Mutations in a minibinder against an Aha1-like domain protein from Corynebacterium

The target is a Corynebacterium protein containing an Activator of Hsp90 ATPase homologue 1/2-like C-terminal domain, and the sequence used may cover only one of its domains. The site is a face of β-strands and adjoining loops, with aromatic and nonpolar side chains lying among many acidic ones. The binder is a helical miniprotein of 63 residues.

Target sequence: MSEKRASQRKGGGTSVALADARDALDVENFEPTGDIEETDNGRQIVISRELPQAPQVVWGYLADAARISRWFGHCHTMDNPSHMTMVSEDIESSYDVTIAESMPPHYLHLDVNDHQGHDLKLRFYLAEENGQTYLEFHHSVEGVEDQLGLIAPKWELILDRLEIALDGGNINDVRLANYSSQIEHYSGAATLR

Starting binder sequence: MTLEELAAEIRAKAREIGGDTKKGARYFIRALDKARDNFEKQLLIVELEEEYKERVRAERAAQ

The predicted pose of the binder on its target:
Amino acid sequence: MSEKRASQRKGGGTSVALADARDALDVENFEPTGDIEETDNGRQIVISRELPQAPQVVWGYLADAARISRWFGHCHTMDNPSHMTMVSEDIESSYDVTIAESMPPHYLHLDVNDHQGHDLKLRFYLAEENGQTYLEFHHSVEGVEDQLGLIAPKWELILDRLEIALDGGNINDVRLANYSSQIEHYSGAATLR
Amino acid sequence: MTLEELAAEIRAKAREIGGDTKKGARYFIRALDKARDNFEKQLLIVELEEEYKERVRAERAAQ
């Protein structure tokens, strides 16, 4: 899990009761870790994580609906096991997902329909880094350029939940509100590109 | 060559370029992505060639 300190805040000026620990400003908002990059697959949202587990362990959490359910929300496979429905209420997302390509333990390409007229391409890359995993997540930008401020912070959250689940933690330790300061970062990145 | 063998070659090159660091890992990802895409195109070409050869064999056997 990425641990970031929030900017300091000052409370009102008059009451000792109002000078409570909430002004300690320990984080309710996480700094963005990703950006928009040009790749061989066009412009992508690119977010990375360094995970202490080996790639084979991380892969197990990406390729199996029961394991995906531990960090994403509700994941249900169809009769064709390469097709899944993935729903998360707290990020208000519902996806029809097709595994377009799978190269264990290094590469997973998902074609995603978000039921809002977008066909999205999501790619997970796993590389070994000193016995651990460098994970890189790519999300297509074409067709959703004006929504990156909504989309990218959700995936920052989702990837933090993957990291938490891999560590045996409680994925509800992070909430979408913790990522609201990232909206401006990703909306600005789309504009400047 | 199989895709696993290709991945192993790329891993060795990535270690040579960037060691066990993030630089090496990013090289691996970029190189794997390019090599994987090319490998898929080669497999498709082989499949189309085999389909054509089977059609020709079937036509000749019917004559």
């Amino acid at each position: 899990m990425s641990e970031k300190r929030a900017s300091q805040r000052k409370g009102g000026g008059t009451s000792v009761a109002l000078a409570d620990a909430r002004d300690a400003l320990d984080v309710e908002n996480f700094e963005p870790t990703g950006d928009i990059e040009e790749t061989d697959n066009g412009r992508q949202i690119v977010i990375s994580r360094e995970l202490p587990q080996a790639p084979q362990v991380v892969w197990g959490y990406l390729a199996d609906a029961a394991r995906i359910s531990r960090w994403f929300g509700h994941c249900h496979t169809m009769d064709n096991p390469s097709h899944m429905t993935m729903v998360s209420e707290d990020i208000e997302s519902s996806y029809d997902v097709t595994i377009a390509e799978s190269m264990p333990p290094h590469y997973l390409h998902l074609d995603v329909n978000d039921h809002q007229g977008h066909d999205l391409k999501l790619r997970f890359y796993l590389a070994e880094e000193n016995g651990q995993t460098y994970l890189e997540f790519h999300h297509s930008v074409e067709g959703v350029e004006d929504q990156l401020g909504l989309i990218a912070p959700k995936w920052e959250l989702i990837l933090d939940r993957l990291e938490i689940a891999l560590d045996g933690g409680n994925i509800n330790d992070v909430r979408l509100a913790n990522y609201s300061s990232q909206i401006e970062h990703y909306s600005g990145a789309a504009t400047l590109r | 060559m199989t895709l696993e063998e290709l991945a192993a070659e790329i891993r060795a090159k990535a270690r040579e370029i960037g060691g066990d660091t993030k630089k090496g890992a990013r090289y691996f990802i970029r190189a794997l992505d390019k090599a994987r895409d090319n490998f898929e195109k080669q497999l498709l070409i082989v499949e189309l060639e085999e389909e054509y050869k089977e059609r020709v064999r079937a036509e000749r056997a019917a004559q």

All structures here are models, and every effect on binding is a prediction drawn from them rather than a measurement. Each candidate carries one binder mutation, made on the running best and compared with it.

1. A25K replaces a small alanine in helix 2 that rests against target Y134. The predicted effect on target engagement is a large reduction relative to the running best. The model no longer places the binder with confidence. Lysine might seem suited to an acidic surface, but there is probably too little room for it where the helix meets the tyrosine ring. A25 stays.

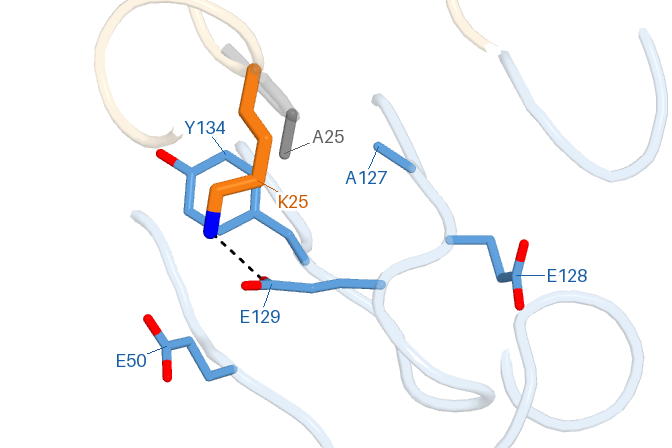
A25K near target E50, E129 and Y134, with the old side chain in gray, the new one in orange and target residues in blue, as in all close-ups. Throughout, dashed lines are the polar contacts of just the one model drawn; a bond that most other predictions lack is treated as absent in the text.

2. R11V changes a helix 1 arginine that only grazes target E128. With R11V in place, the binder is predicted to underperform the running best by a wide margin. No reliable pose emerges, which so marginal a contact does not explain. The loss of positive charge or valine's poor helix propensity may contribute. R11 is kept.

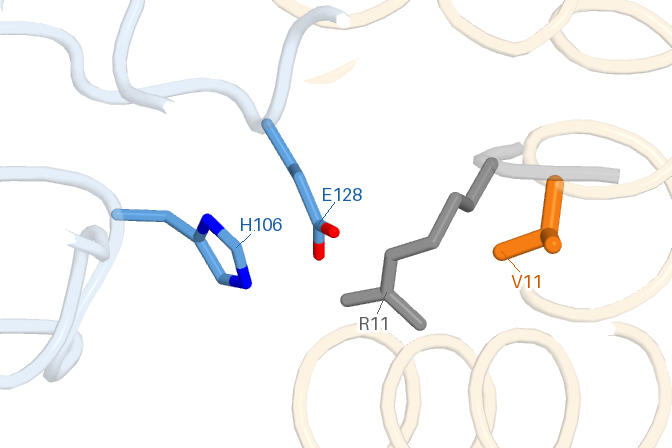
R11V with target H106 and E128.

3. D33L alters a helix 2 aspartate that hydrogen-bonds to target N41 and Y125 and also lies against the Y125 ring. The prediction is a much worse binder, with no dependable docked arrangement. Leucine is similar in shape to aspartate but cannot accept hydrogen bonds, so these polar links probably help to locate the helix. D33 remains.

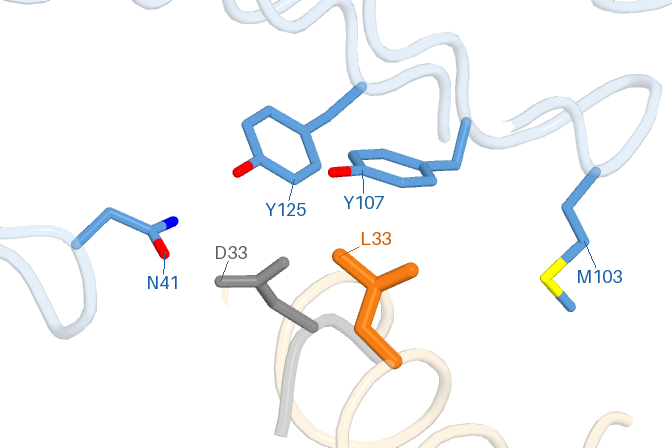
D33L with target N41, M103, Y107 and Y125.

4. E40D shortens a helix 3 glutamate that sits near the like charge of target E101. Computed against the running best, the outcome is flat for binding. The aspartate is still close to E101, so any repulsion presumably persists. Elsewhere, binder R11 settles against target E128 and binder K22 forms a salt bridge with target E50, without net benefit. The mutation is not adopted.

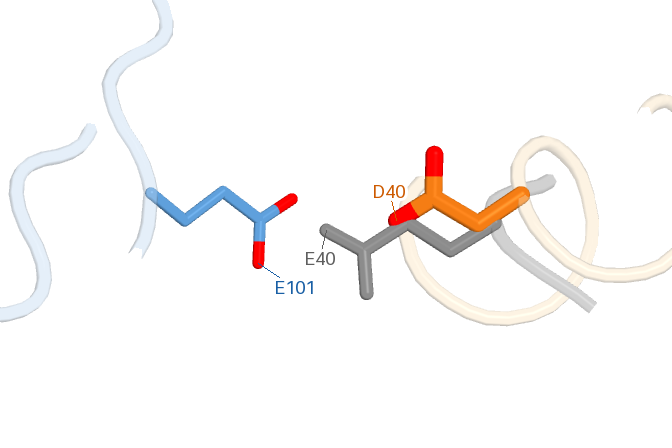
E40D with target E101.

5. T21V exchanges a hydroxyl for a methyl group at a helix 2 position that brushes target E129. Predicted binding rises sharply. The valine itself makes only glancing contact with target E129 and N130, but the pose shifts. Binder K22 trades its backbone hydrogen bond to target E129 for a salt bridge with E50, while binder A25 and I29 gain packing against target E129 and E136, respectively. Binder L3 leaves target M103, and binder D20 leaves target N130. The benefit probably comes from this reseating of helix 2 more than from the valine's own contacts. The T21V design becomes the running best.

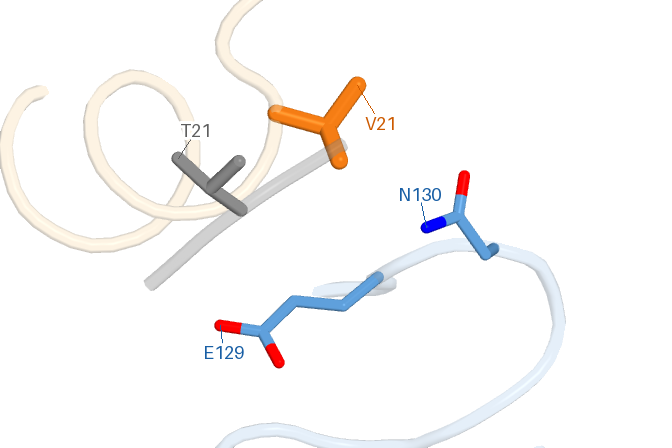
T21V with target E129 and N130.

6. I29V trims a carbon from a helix 2 isoleucine that packs against target Y125, A127, Y134 and E136. Predicted target engagement improves relative to the running best. Valine gives up A127 but keeps both tyrosines and E136. Binder R26 also gains salt bridges with target E50 and E129 and packs against Y134. The smaller side chain may let the helix fit the sheet more comfortably while remaining nonpolar. I29V is carried forward with T21V.

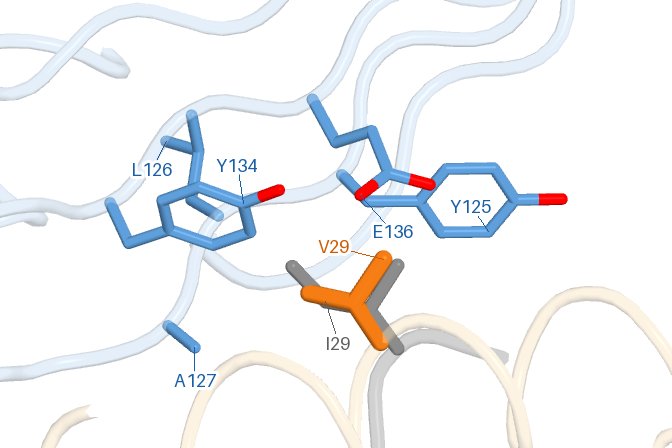
I29V with target Y125, A127, Y134 and E136.

7. V46I enlarges a helix 3 valine that lies against target H106. With V46I in place, the binder is expected to match the running best. Isoleucine retains H106 and reaches target M103, while binder R26 loses its salt bridge with target E129. The position appears to tolerate a slightly larger nonpolar group without profiting from it. Valine is retained.

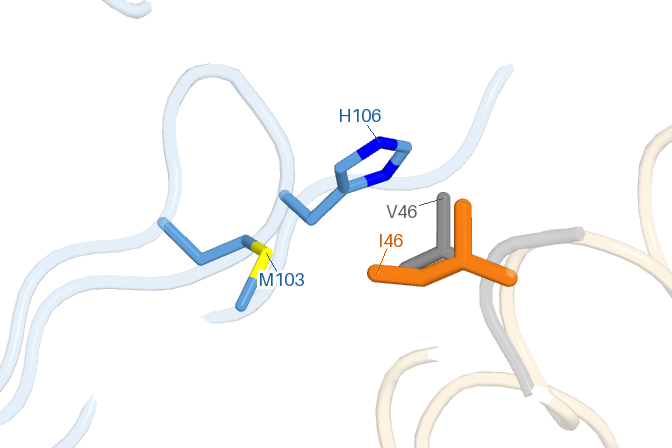
V46I with target M103 and H106.

8. L43E puts an acid in place of a helix 3 leucine at the fringe of target M103. The model indicates essentially no change in binding. Glutamate touches M103 just as lightly, suggesting that this position is exposed enough to accept either chemistry. The running best is unchanged.

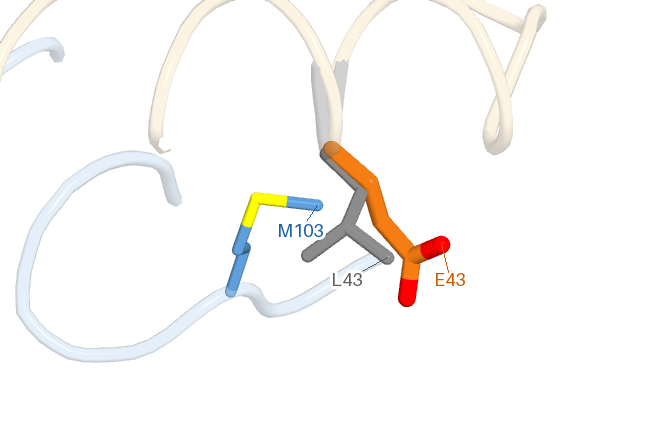
L43E with target M103.

9. R26E reverses the charge of a helix 2 arginine that forms salt bridges with target E50 and E129 and packs against Y134. Computed against the running best, the outcome is negative for binding. Glutamate keeps the Y134 contact but loses both salt bridges. The likely cost is electrostatic, since an acid now faces an acidic part of the target. R26 is kept.

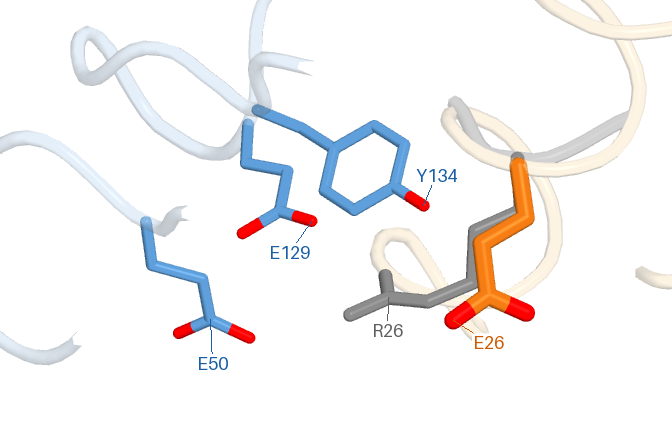
R26E with target E50, E129 and Y134.

10. D37Q neutralizes an aspartate in the loop between helices 2 and 3, close to the like charge of target E101. Predicted binding drops steeply, and the binder has no well-defined placement. The contacts do not account for this, as removing a repulsion would ordinarily help. Aspartate often stabilizes turns and helix ends, so it may be needed for the binder's own shape. The aspartate stays.

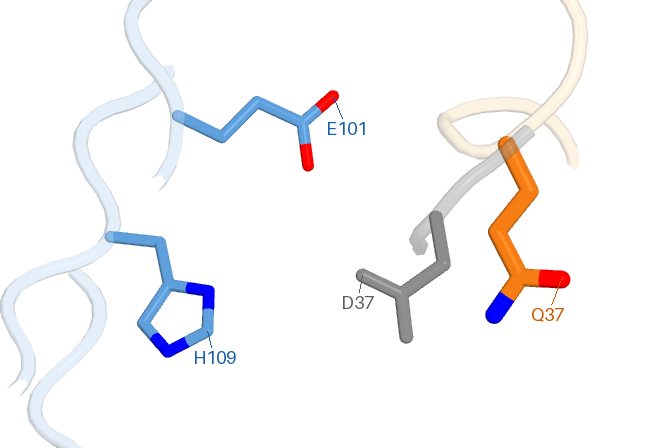
D37Q with target E101 and H109.

11. R36Q removes the charge from a loop arginine that, in the running best, hydrogen-bonds to and packs against target N41 while lying near the positive R123. Modeled target engagement is comparable to that of the running best. Glutamine preserves both interactions with N41 and avoids the like-charge pairing. A polar side chain that reaches N41 seems sufficient, whether charged or not. The mutation is set aside.

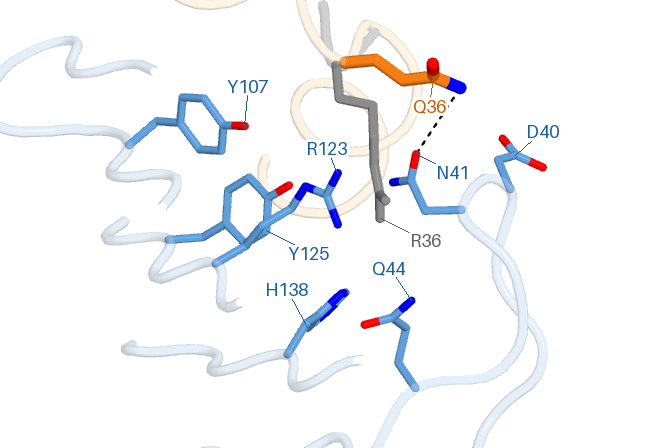
R36Q with target D40, N41, R123 and Y125.

12. L32F introduces an aromatic ring at a helix 2 leucine that contacts target Y125. With L32F in place, the binder is predicted to perform about as well as the running best. The ring keeps Y125 and adds target M103 and Y107. However, binder D33 loses its packing on target H138, binder R36 its hydrogen bond to target N41, and binder Q42 its contact with target Y107. These gains and losses plausibly cancel. L32 remains.

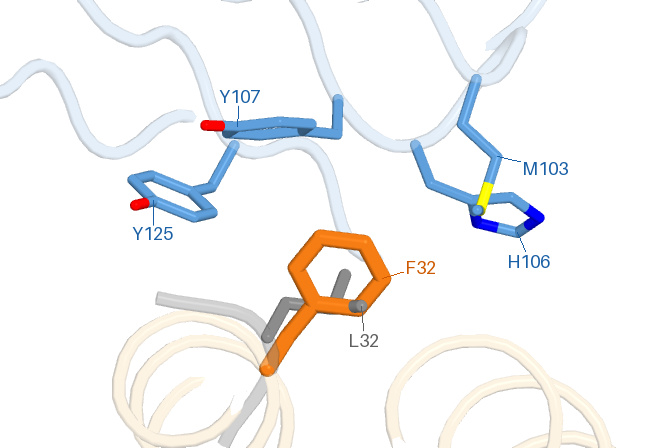
L32F with target M103, H106, Y107 and Y125.

13. V46D places a carboxylate at the helix 3 position where valine packs against target H106. The predicted result is a far worse binder. Aspartate finds no lasting partner on the target, and the pose shifts. Binder F28 gains target H106 and A127, and binder D33 hydrogen-bonds to the backbone of target D40 while losing its backbone bond to N41. Binder R30 loses its salt bridge with target E37 and its packing on E136. Since isoleucine is tolerated here, the position probably needs a nonpolar side chain. Valine is again retained.

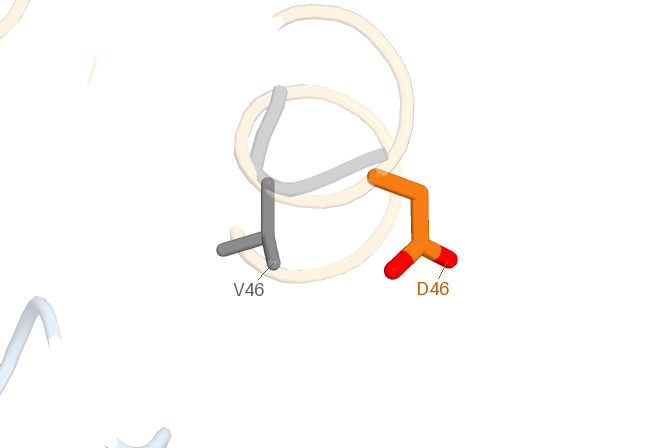
V46D with the old binder laid onto the new pose, where no target residue is close enough to be drawn.

14. K34R substitutes arginine for a helix 2 lysine that packs against target D40 and forms a salt bridge with it. Computed against the running best, the outcome is strongly negative for binding. Arginine keeps both interactions, so the local contacts do not explain the loss. The pose shifts much as it does with V46D, with the same gains for binder F28 and D33. Binder R30 again loses target E37 and its packing on E136, and binder D33 leaves target H138. The bulkier guanidinium group may push the helix into a less favorable seat. K34 is kept.

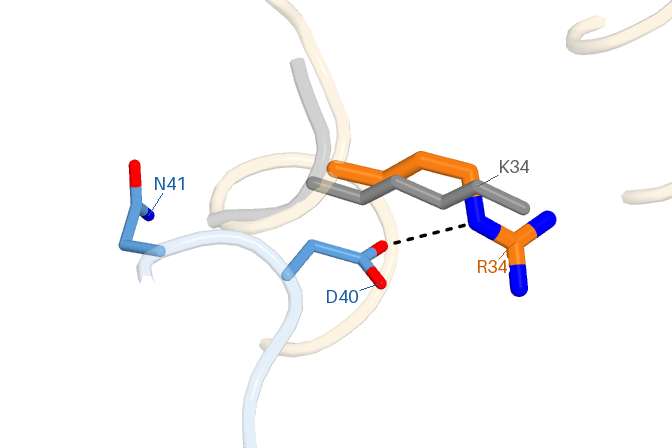
K34R with target D40 and N41.

15. K22R makes the same exchange at a helix 2 lysine that, in the running best, lightly touches target E50 and E129. Predicted binding stays level. Arginine forms a salt bridge with E50 and packs against E129, but these contacts may be too exposed to water to add much. The mutation is not carried forward.

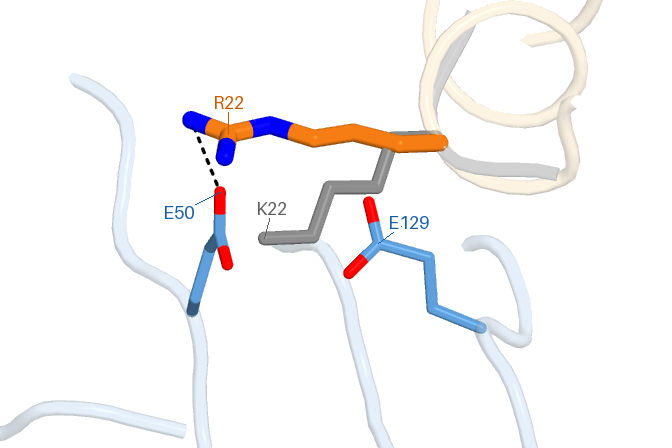
K22R with target E50 and E129.

16. Q42F replaces a helix 3 glutamine that rests on target Y107. Predicted target engagement improves relative to the running best. Phenylalanine keeps Y107 and adds target M103. Binder R36 loses its hydrogen bond to target N41, and binder D37 is no longer close to the like charge of target E101. The ring probably covers the methionine and tyrosine surface better than a polar amide does. Q42F is carried forward.

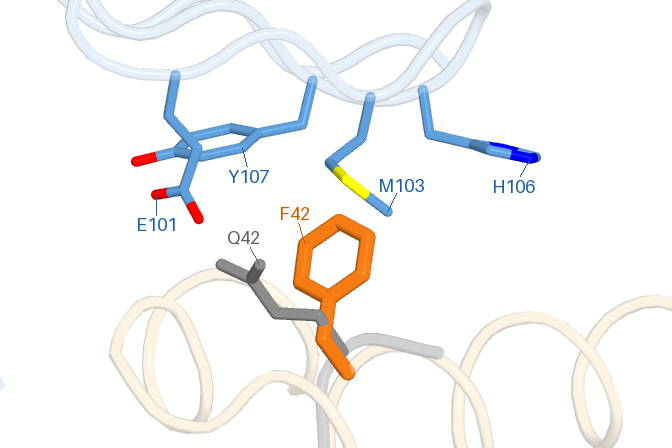
Q42F with target E101, M103, H106 and Y107.

The best design overall combines T21V, I29V and Q42F. It is predicted to bind far better than the starting design, and its interface is modeled with confidence.

Final binder sequence: MTLEELAAEIRAKAREIGGDVKKGARYFVRALDKARDNFEKFLLIVELEEEYKERVRAERAAQ

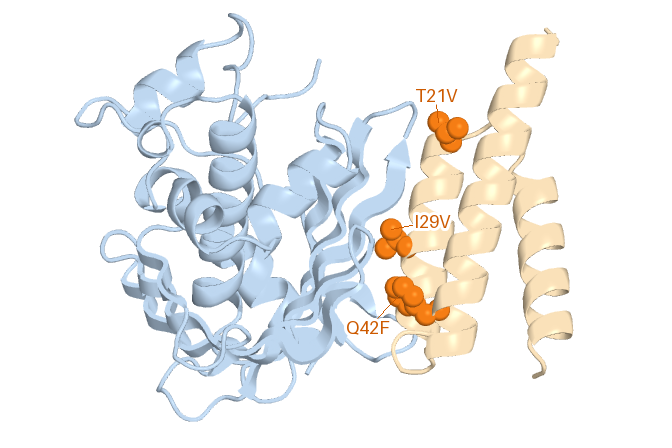
The final complex, with the target in pale blue, the binder in pale orange and side chains that differ from the start as orange spheres.

The predictions favor a binder whose helix 2 lies closely against target Y125 and Y134. That means a small residue at binder position 25, valine over isoleucine at 29, and a nonpolar group at 32, where phenylalanine offers no advantage over leucine. Valine is favored over threonine at 21, apparently through its effect on the pose. On helix 3, the models favor an aromatic ring at 42 against target M103 and Y107, and valine or isoleucine at 46 against target H106. Binder F39 also covers M103, although that position is untested.

Around this packing, the predictions favor binder D33 for its hydrogen bonds to target N41 and Y125, and basic residues facing the target's acids. Binder R30, also untested, forms salt bridges with target E37 and E136. Arginine is preferred to glutamate at 26 and lysine to arginine at 34, although neither retains a salt bridge in the final model. Binder positions 22, 36, 40 and 43 tolerate the substitutions tried. The models argue against lysine at 25, leucine at 33 and acids at 26 or 46. They also favor keeping binder R11 and D37, whose replacement is costly in prediction even though their contacts give little warning of it.